The target is a fimbrial protein from Proteus.

Target sequence: MMSFHFYKYKLLQILMFWIACVLNTNADVLINISATMLAPACSITSTDGYDPIEVNFDIVNVEKLNISPPRKSFSIFISECDLTKSLAIVISPKANGSMMAKGRNILATSVEGLGISFSDITMDKDTSIDVGKKQQIYPEILNNKGKIDIQSELINTKPINELPKGFFNASMSVLITYN

Starting binder sequence: NPPPDDEDEDELDRRRRTRILINAPLYVLPEDDDEDDEEREAILAEARREYEEGAAESLREVLAEQ

Predicted complex (target, then binder):
Amino acid sequence: MMSFHFYKYKLLQILMFWIACVLNTNADVLINISATMLAPACSITSTDGYDPIEVNFDIVNVEKLNISPPRKSFSIFISECDLTKSLAIVISPKANGSMMAKGRNILATSVEGLGISFSDITMDKDTSIDVGKKQQIYPEILNNKGKIDIQSELINTKPINELPKGFFNASMSVLITYN
Amino acid sequence: NPPPDDEDEDELDRRRRTRILINAPLYVLPEDDDEDDEEREAILAEARREYEEGAAESLREVLAEQ
């Protein structure tokens, strides 16, 4: 007469089988660590869509540099990236490198002693932009695009009488990235 | 070593950068009065010629970097 004893072991065996089934639910957690989690890179355009952007200071009267330094502004449009995130600008010199003026790093020109300083003037700001430095910007947002307005100003570090006359050039690249 | 993702790198560089070329002629202009109008006009004409030639060369140099 072992019916109840066999049923007792059968129930225990079923219980152990249930516990084993529960313990076989493995944590199938896939940890996906990849660059695809990065926000998309910003796209940069000019008003006319041309690359490079050409900034013409017109004819510069050298004798007026100390009195009324020439200024020219241009706009950069930012798209195809997350405009809700903090954005930064990096100005990288090309042809003539950078130079120091008034304790700031500015863009050098082909004329020794003549450089170009930059400012963010978006929405009536006046915030200097150092060359070669990652610096936060606050674009104006219009129709899912960012717009920044940059002012260029000529700066001489040599006396006007020591500046070579003739044509000058300067070139740089601009990167818009997340801060 | 084959170059990885050359096409992707070019796309990212295009998306992340813009090039800016800044040019002008530097001259001394006489005061704007009637006696010096011809000299002033000659200086302006020369400056415009020099700008056009120099800007075209600078643009060619920048474009050749790509």

All structures and binding effects described here are computed, not measured.

## Candidate 1

Binder substitutions R16→Y and T18→Q replace a helix residue touching target A41 and a strand residue touching target I44 and I53. Taken together, they are predicted to favor binding and become the running best. Y16 extends to target C42 and S43, while Q18 adds a hydrogen bond to the backbone of target Y50. Either longer reach or broader contact could account for the gain.

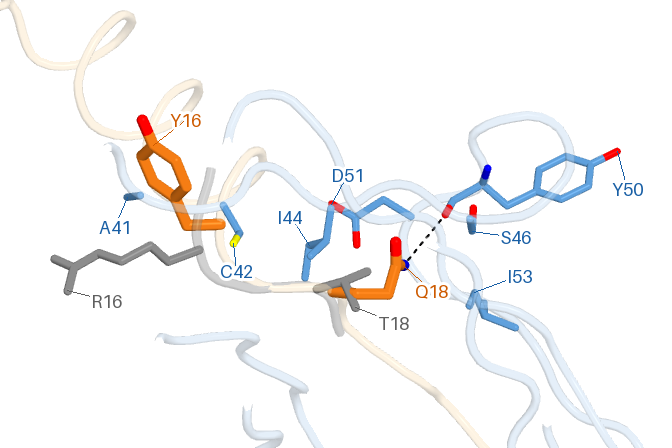
T18→Q and R16→Y near target A41, C42, I44, Y50 and I53, with old side chains gray, new ones orange and target residues blue. Here and below, any dashes link polar atoms that lie close in one sampled model; a bond that most other predictions lack is treated as absent in the text.

## Candidate 2

R19→Y and L26→Y alter the binder strand, where R19 forms a salt bridge with target D51 and L26 nestles among target V60, V62, V111, L114 and F168. Predicted affinity worsens. Y19 loses the bridge, and Y26 trades target L114 for contacts along P164, K165 and F167. The missing charge or a poorer hydrophobic fit may be responsible.

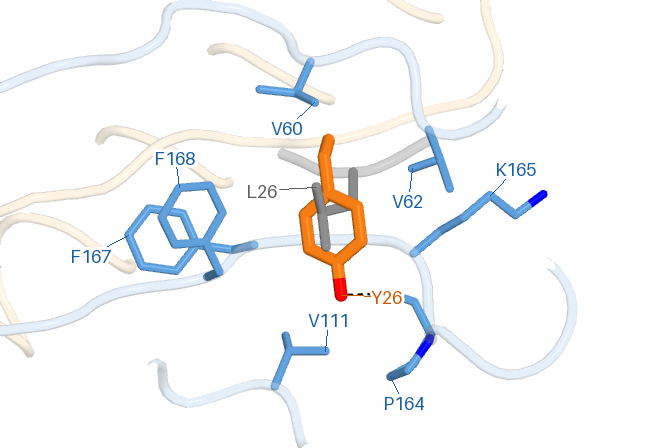
L26→Y beside target V60, V62, V111, P164 and F168.

## Candidate 3

Q18→Y and A24→I change binder residues touching target I44, Y50 and I53, and target F57 and F168, respectively. With both, modelled binding holds steady, and the running best stays. Y18 hydrogen-bonds to the backbone of target I44 instead of Y50, and I24 reaches target T109, I116 and L154. Gains and losses may cancel.

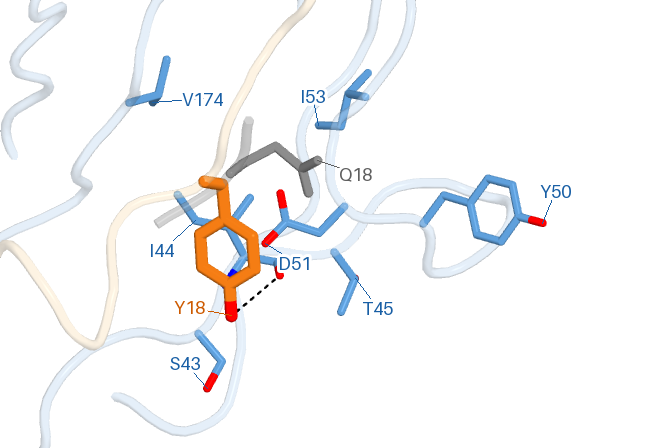
Q18→Y near target I44, Y50, I53 and V174.

## Candidate 4

R15→E and L63→D make two binder helix positions acidic. R15 shares a backbone hydrogen bond with target I44, and L63 only grazes target D51 and P52. The complex is expected to form less readily. Neither new residue keeps a stable contact, and added negative charge may be unwelcome near target D51.

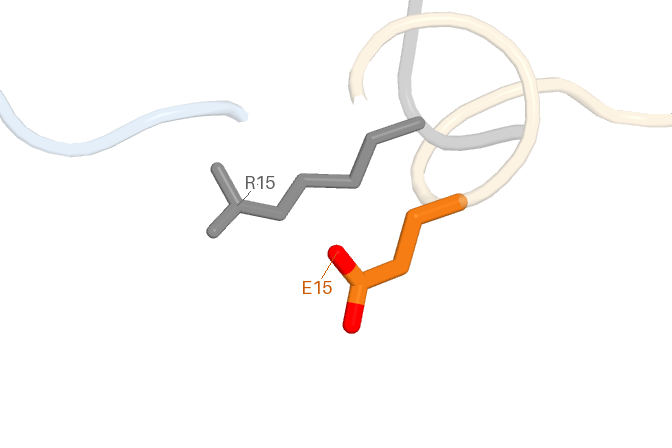
R15→E, with the old binder overlaid on the new pose and no target residue close enough to draw.

## Candidate 5

Q18→R and V28→P replace the binder glutamine bonded to target Y50 and a loop valine against target E63 and K165. As a pair, they appear to disfavor binding in the model. R18 loses the Y50 bond but gains a salt bridge with target D51, while binder R19 loses its backbone bond to that residue. The arginines may compete, or proline may strain the loop.

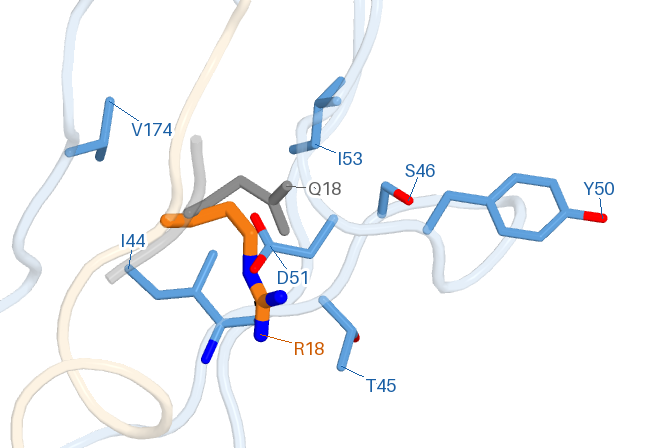
Q18→R near target I44, Y50, D51 and I53.

## Candidate 6

R19→P and Y27→N affect the binder's salt bridge to target D51 and a strand residue backbone-paired with target V60 and V62. Computed affinity falls. N27 preserves the pairing, but P19, lacking both charge and an amide hydrogen, loses D51 altogether. That loss is a plausible cause.

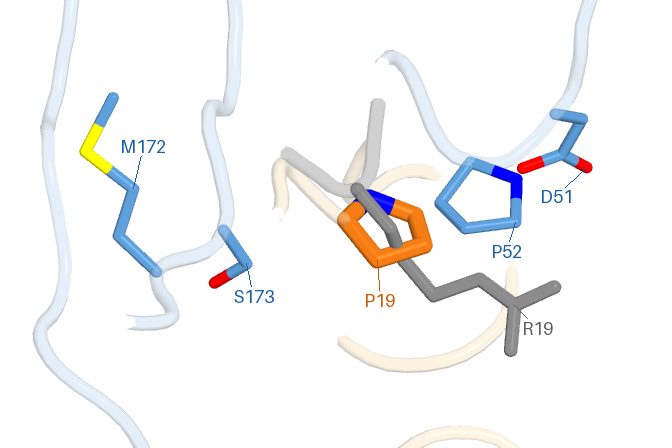
R19→P beside target D51 and P52.

## Candidate 7

L44→W and Y51→L lie in the binder's second helix, where L44 touches target I59 and Y51 hydrogen-bonds to target N56. With these substitutions, predicted binding weakens. W44 finds no new partner, and L51 only brushes target D58 and F167. Tryptophan's bulk or the lost hydrogen bond could be the cost.

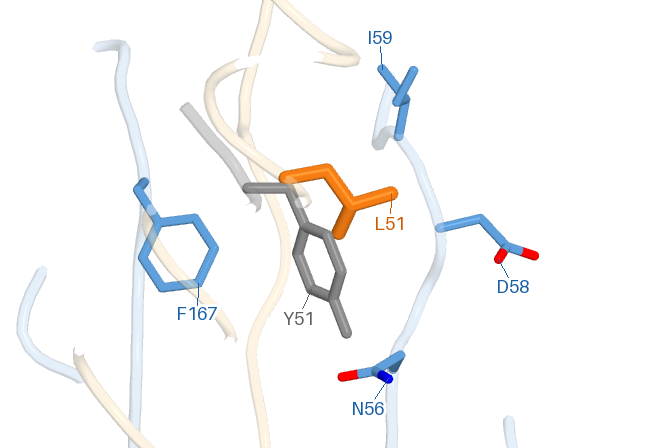
Y51→L near target N56, D58, I59 and F167.

## Candidate 8

R15→P and R19→N remove the binder arginines that contact the backbone of target I44 and the charge of target D51. The modelled complex forms less readily. P15 loses its contact, while N19 hydrogen-bonds to target D51 and K94. Neutral bonds may not replace a salt bridge, though proline could also disturb the helix.

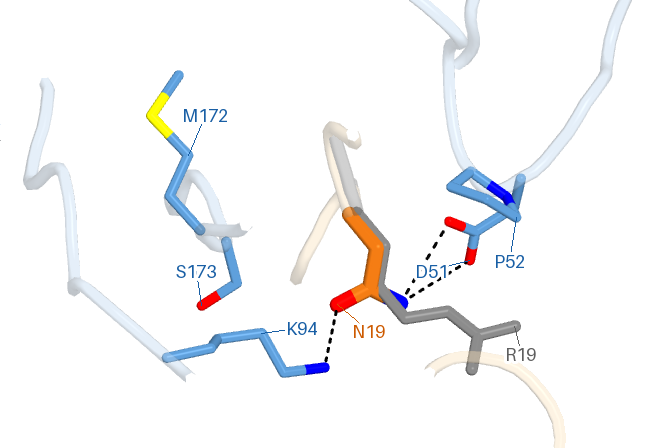
R19→N near target D51, P52 and K94.

## Candidate 9

I20→V shortens a binder strand residue lying against target I53, F74, M172 and V174, and E50→V replaces a helix residue beside target G166 and F167. Together they are predicted to favor binding and become the running best. V20 loses V174 and V50 keeps only F167, so the contacts do not explain the gain. Valine may simply suit the phenylalanine's surface better than charged glutamate does.

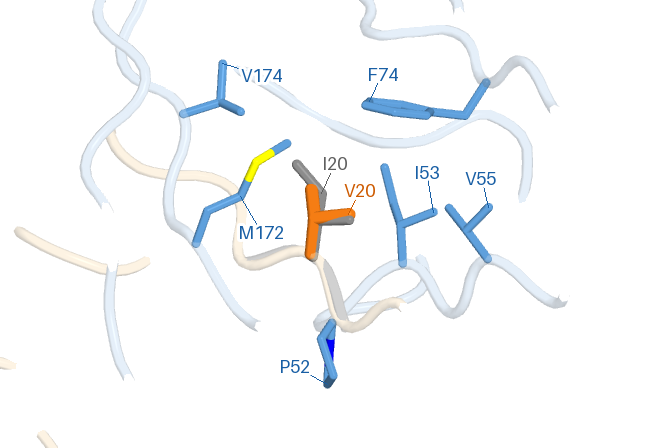
I20→V among target I53, F74, M172 and V174.

## Candidate 10

R17→T and Y51→E change a binder loop residue touching target L175 and the helix tyrosine against target N56. Predicted affinity is maintained, and the running best stays. T17 still meets L175, while E51 makes only glancing contacts. Tyrosine therefore seems dispensable here, which cautions against blaming Y51→L alone for candidate 7.

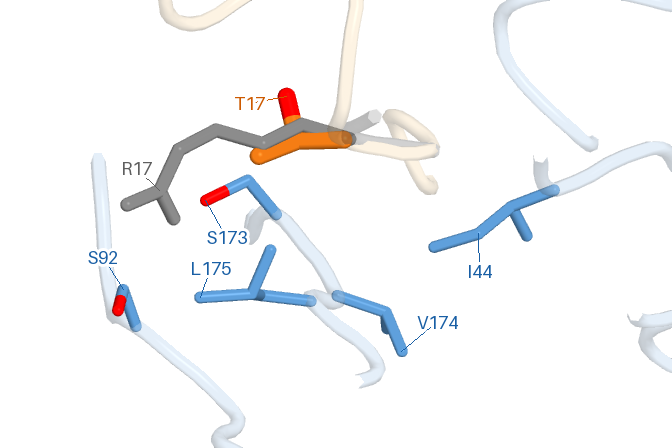
R17→T near target S92, S173 and L175.

## Candidate 11

L29→A trims a binder loop residue that rests against target N61 and hydrogen-bonds to it through the backbone. With this substitution alone, modelled binding weakens. A29 loses its hold on N61, and binder E31 comes near the like-charged target E63. Leucine probably helps position the loop beyond the strand.

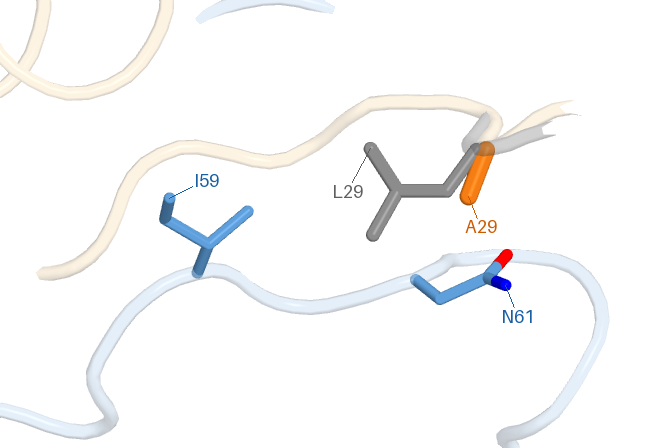
L29→A near target I59 and N61.

## Candidate 12

Q18→I replaces the binder side chain that touches target I44 and I53 and bonds to the backbone of Y50. The complex is expected to form as readily, so Q18 stays. Isoleucine gives up the Y50 bond but adds contact with target T45, S46 and D51. Filling the space apparently compensates for the lost polar interaction.

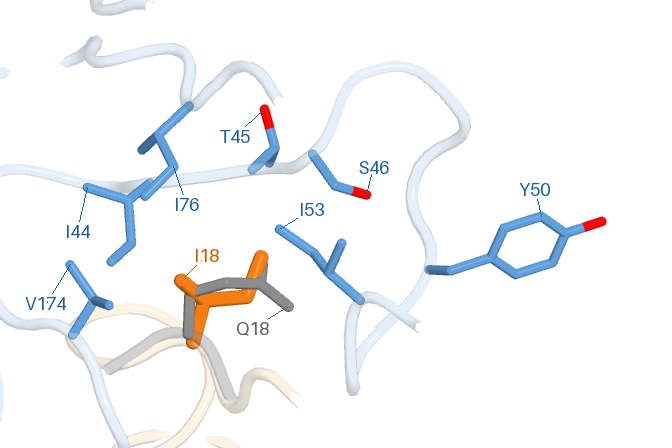
Q18→I among target I44, T45, S46 and I53.

## Candidate 13

Y27→T and L59→Q replace binder residues resting against target G166 and P52, respectively. Taken together, they are computed to disfavor binding. T27 keeps its backbone pairing but touches target I59 instead of G166, and Q59 merely skims target P52 and E54. Losing leucine's nonpolar cover over the proline is one possible reason.

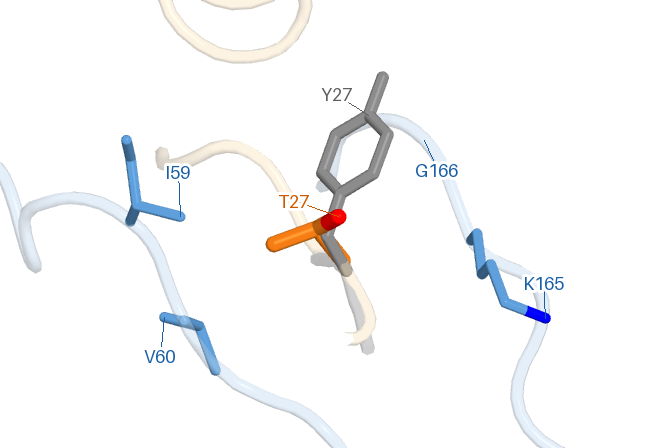
Y27→T near target I59, V60 and G166.

## Candidate 14

L26→T and Y27→Q alter the binder strand's end, where L26 sits in the hydrophobic patch around target V60 and F168, and Y27 touches target G166. Predicted affinity is about the same, leaving the running best in place. T26 loses target V111 and L114 but adds a hydrogen bond to the G166 backbone, and Q27 touches target I59. Preserved backbone pairing may make these side chains replaceable.

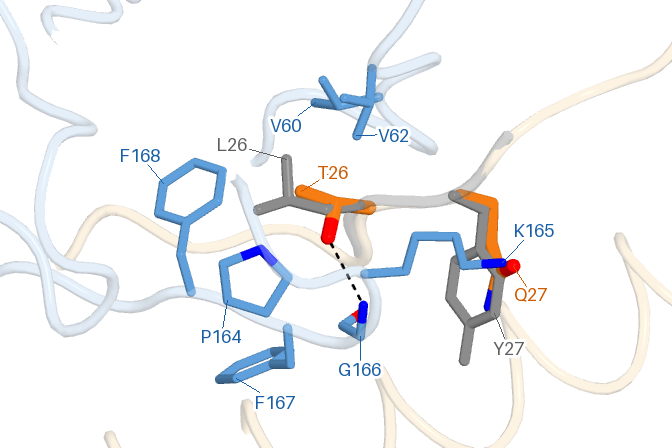
L26→T and Y27→Q near target V60, V62, G166 and F168.

## Candidate 15

P25→Y replaces a binder strand proline that touches target I59 and pairs with the backbone of V60. With it, predicted binding improves, giving a new running best. Y25 adds a backbone hydrogen bond to target D58 and contacts target G166 and F167. Tyrosine supplies the amide hydrogen that proline lacks, probably completing the strand pairing while its ring covers more surface.

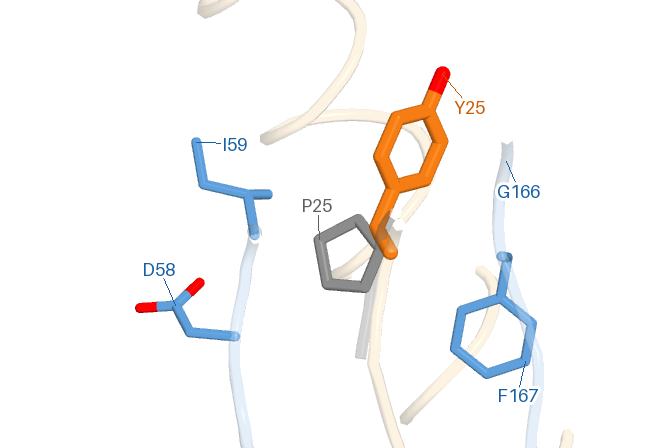
P25→Y among target D58, I59, G166 and F167.

## Candidate 16

Q18→S and Y27→H change binder residues contacting target I44, Y50, I53 and I76, and target I59, V60 and N61, respectively. The complex is predicted to form less readily. H27 retains its neighbors and adds a bond to the N61 backbone, but S18 loses Y50, I53 and I76. Serine is probably too small, although its effect is not isolated.

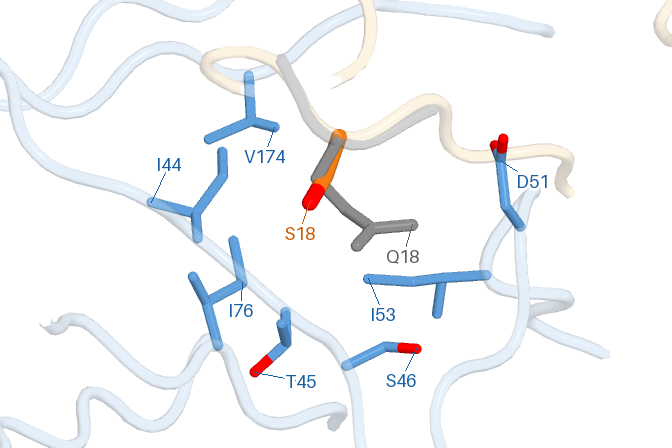
Q18→S near target I44, I53, I76 and V174.

## What the predictions favor

The best design overall is candidate 15, which carries R16→Y, T18→Q, I20→V, P25→Y and E50→V. It is predicted to bind far better than the starting binder, with a confidently modelled interface.

Final binder sequence: NPPPDDEDEDELDRRYRQRVLINAYLYVLPEDDDEDDEEREAILAEARRVYEEGAAESLREVLAEQ

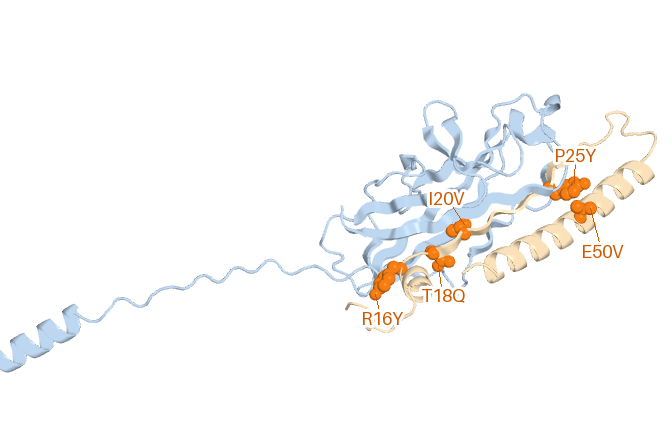
The final complex, with the target pale blue, the binder pale orange and side chains that differ from the start as orange spheres.

The predictions favor a binder strand, residues 18 to 27, that pairs by backbone hydrogen bonds with target I53 to V62 on one side and G166 to V174 on the other. Nonpolar V20, I22, A24 and L26 face the target's hydrophobic residues, including F74, I116 and F168, although threonine at 26 is tolerated alongside Q27. Position 25 favors tyrosine over proline, the only gain traced to a single substitution.

Binder position 18 accepts glutamine or isoleucine, and position 19 appears to prefer arginine opposite target D51, though it is never changed alone. Around the strand, the favored binder has Y16 against target A41 and C42, leucine at loop position 29, valine at 50 and L59 over target P52.

The clearest thing to avoid is shrinking binder L29 to alanine. Paired substitutions also argue, less firmly, against losing R15, R19 or L59, placing serine or arginine at 18, and putting tyrosine at 26 or tryptophan at 44.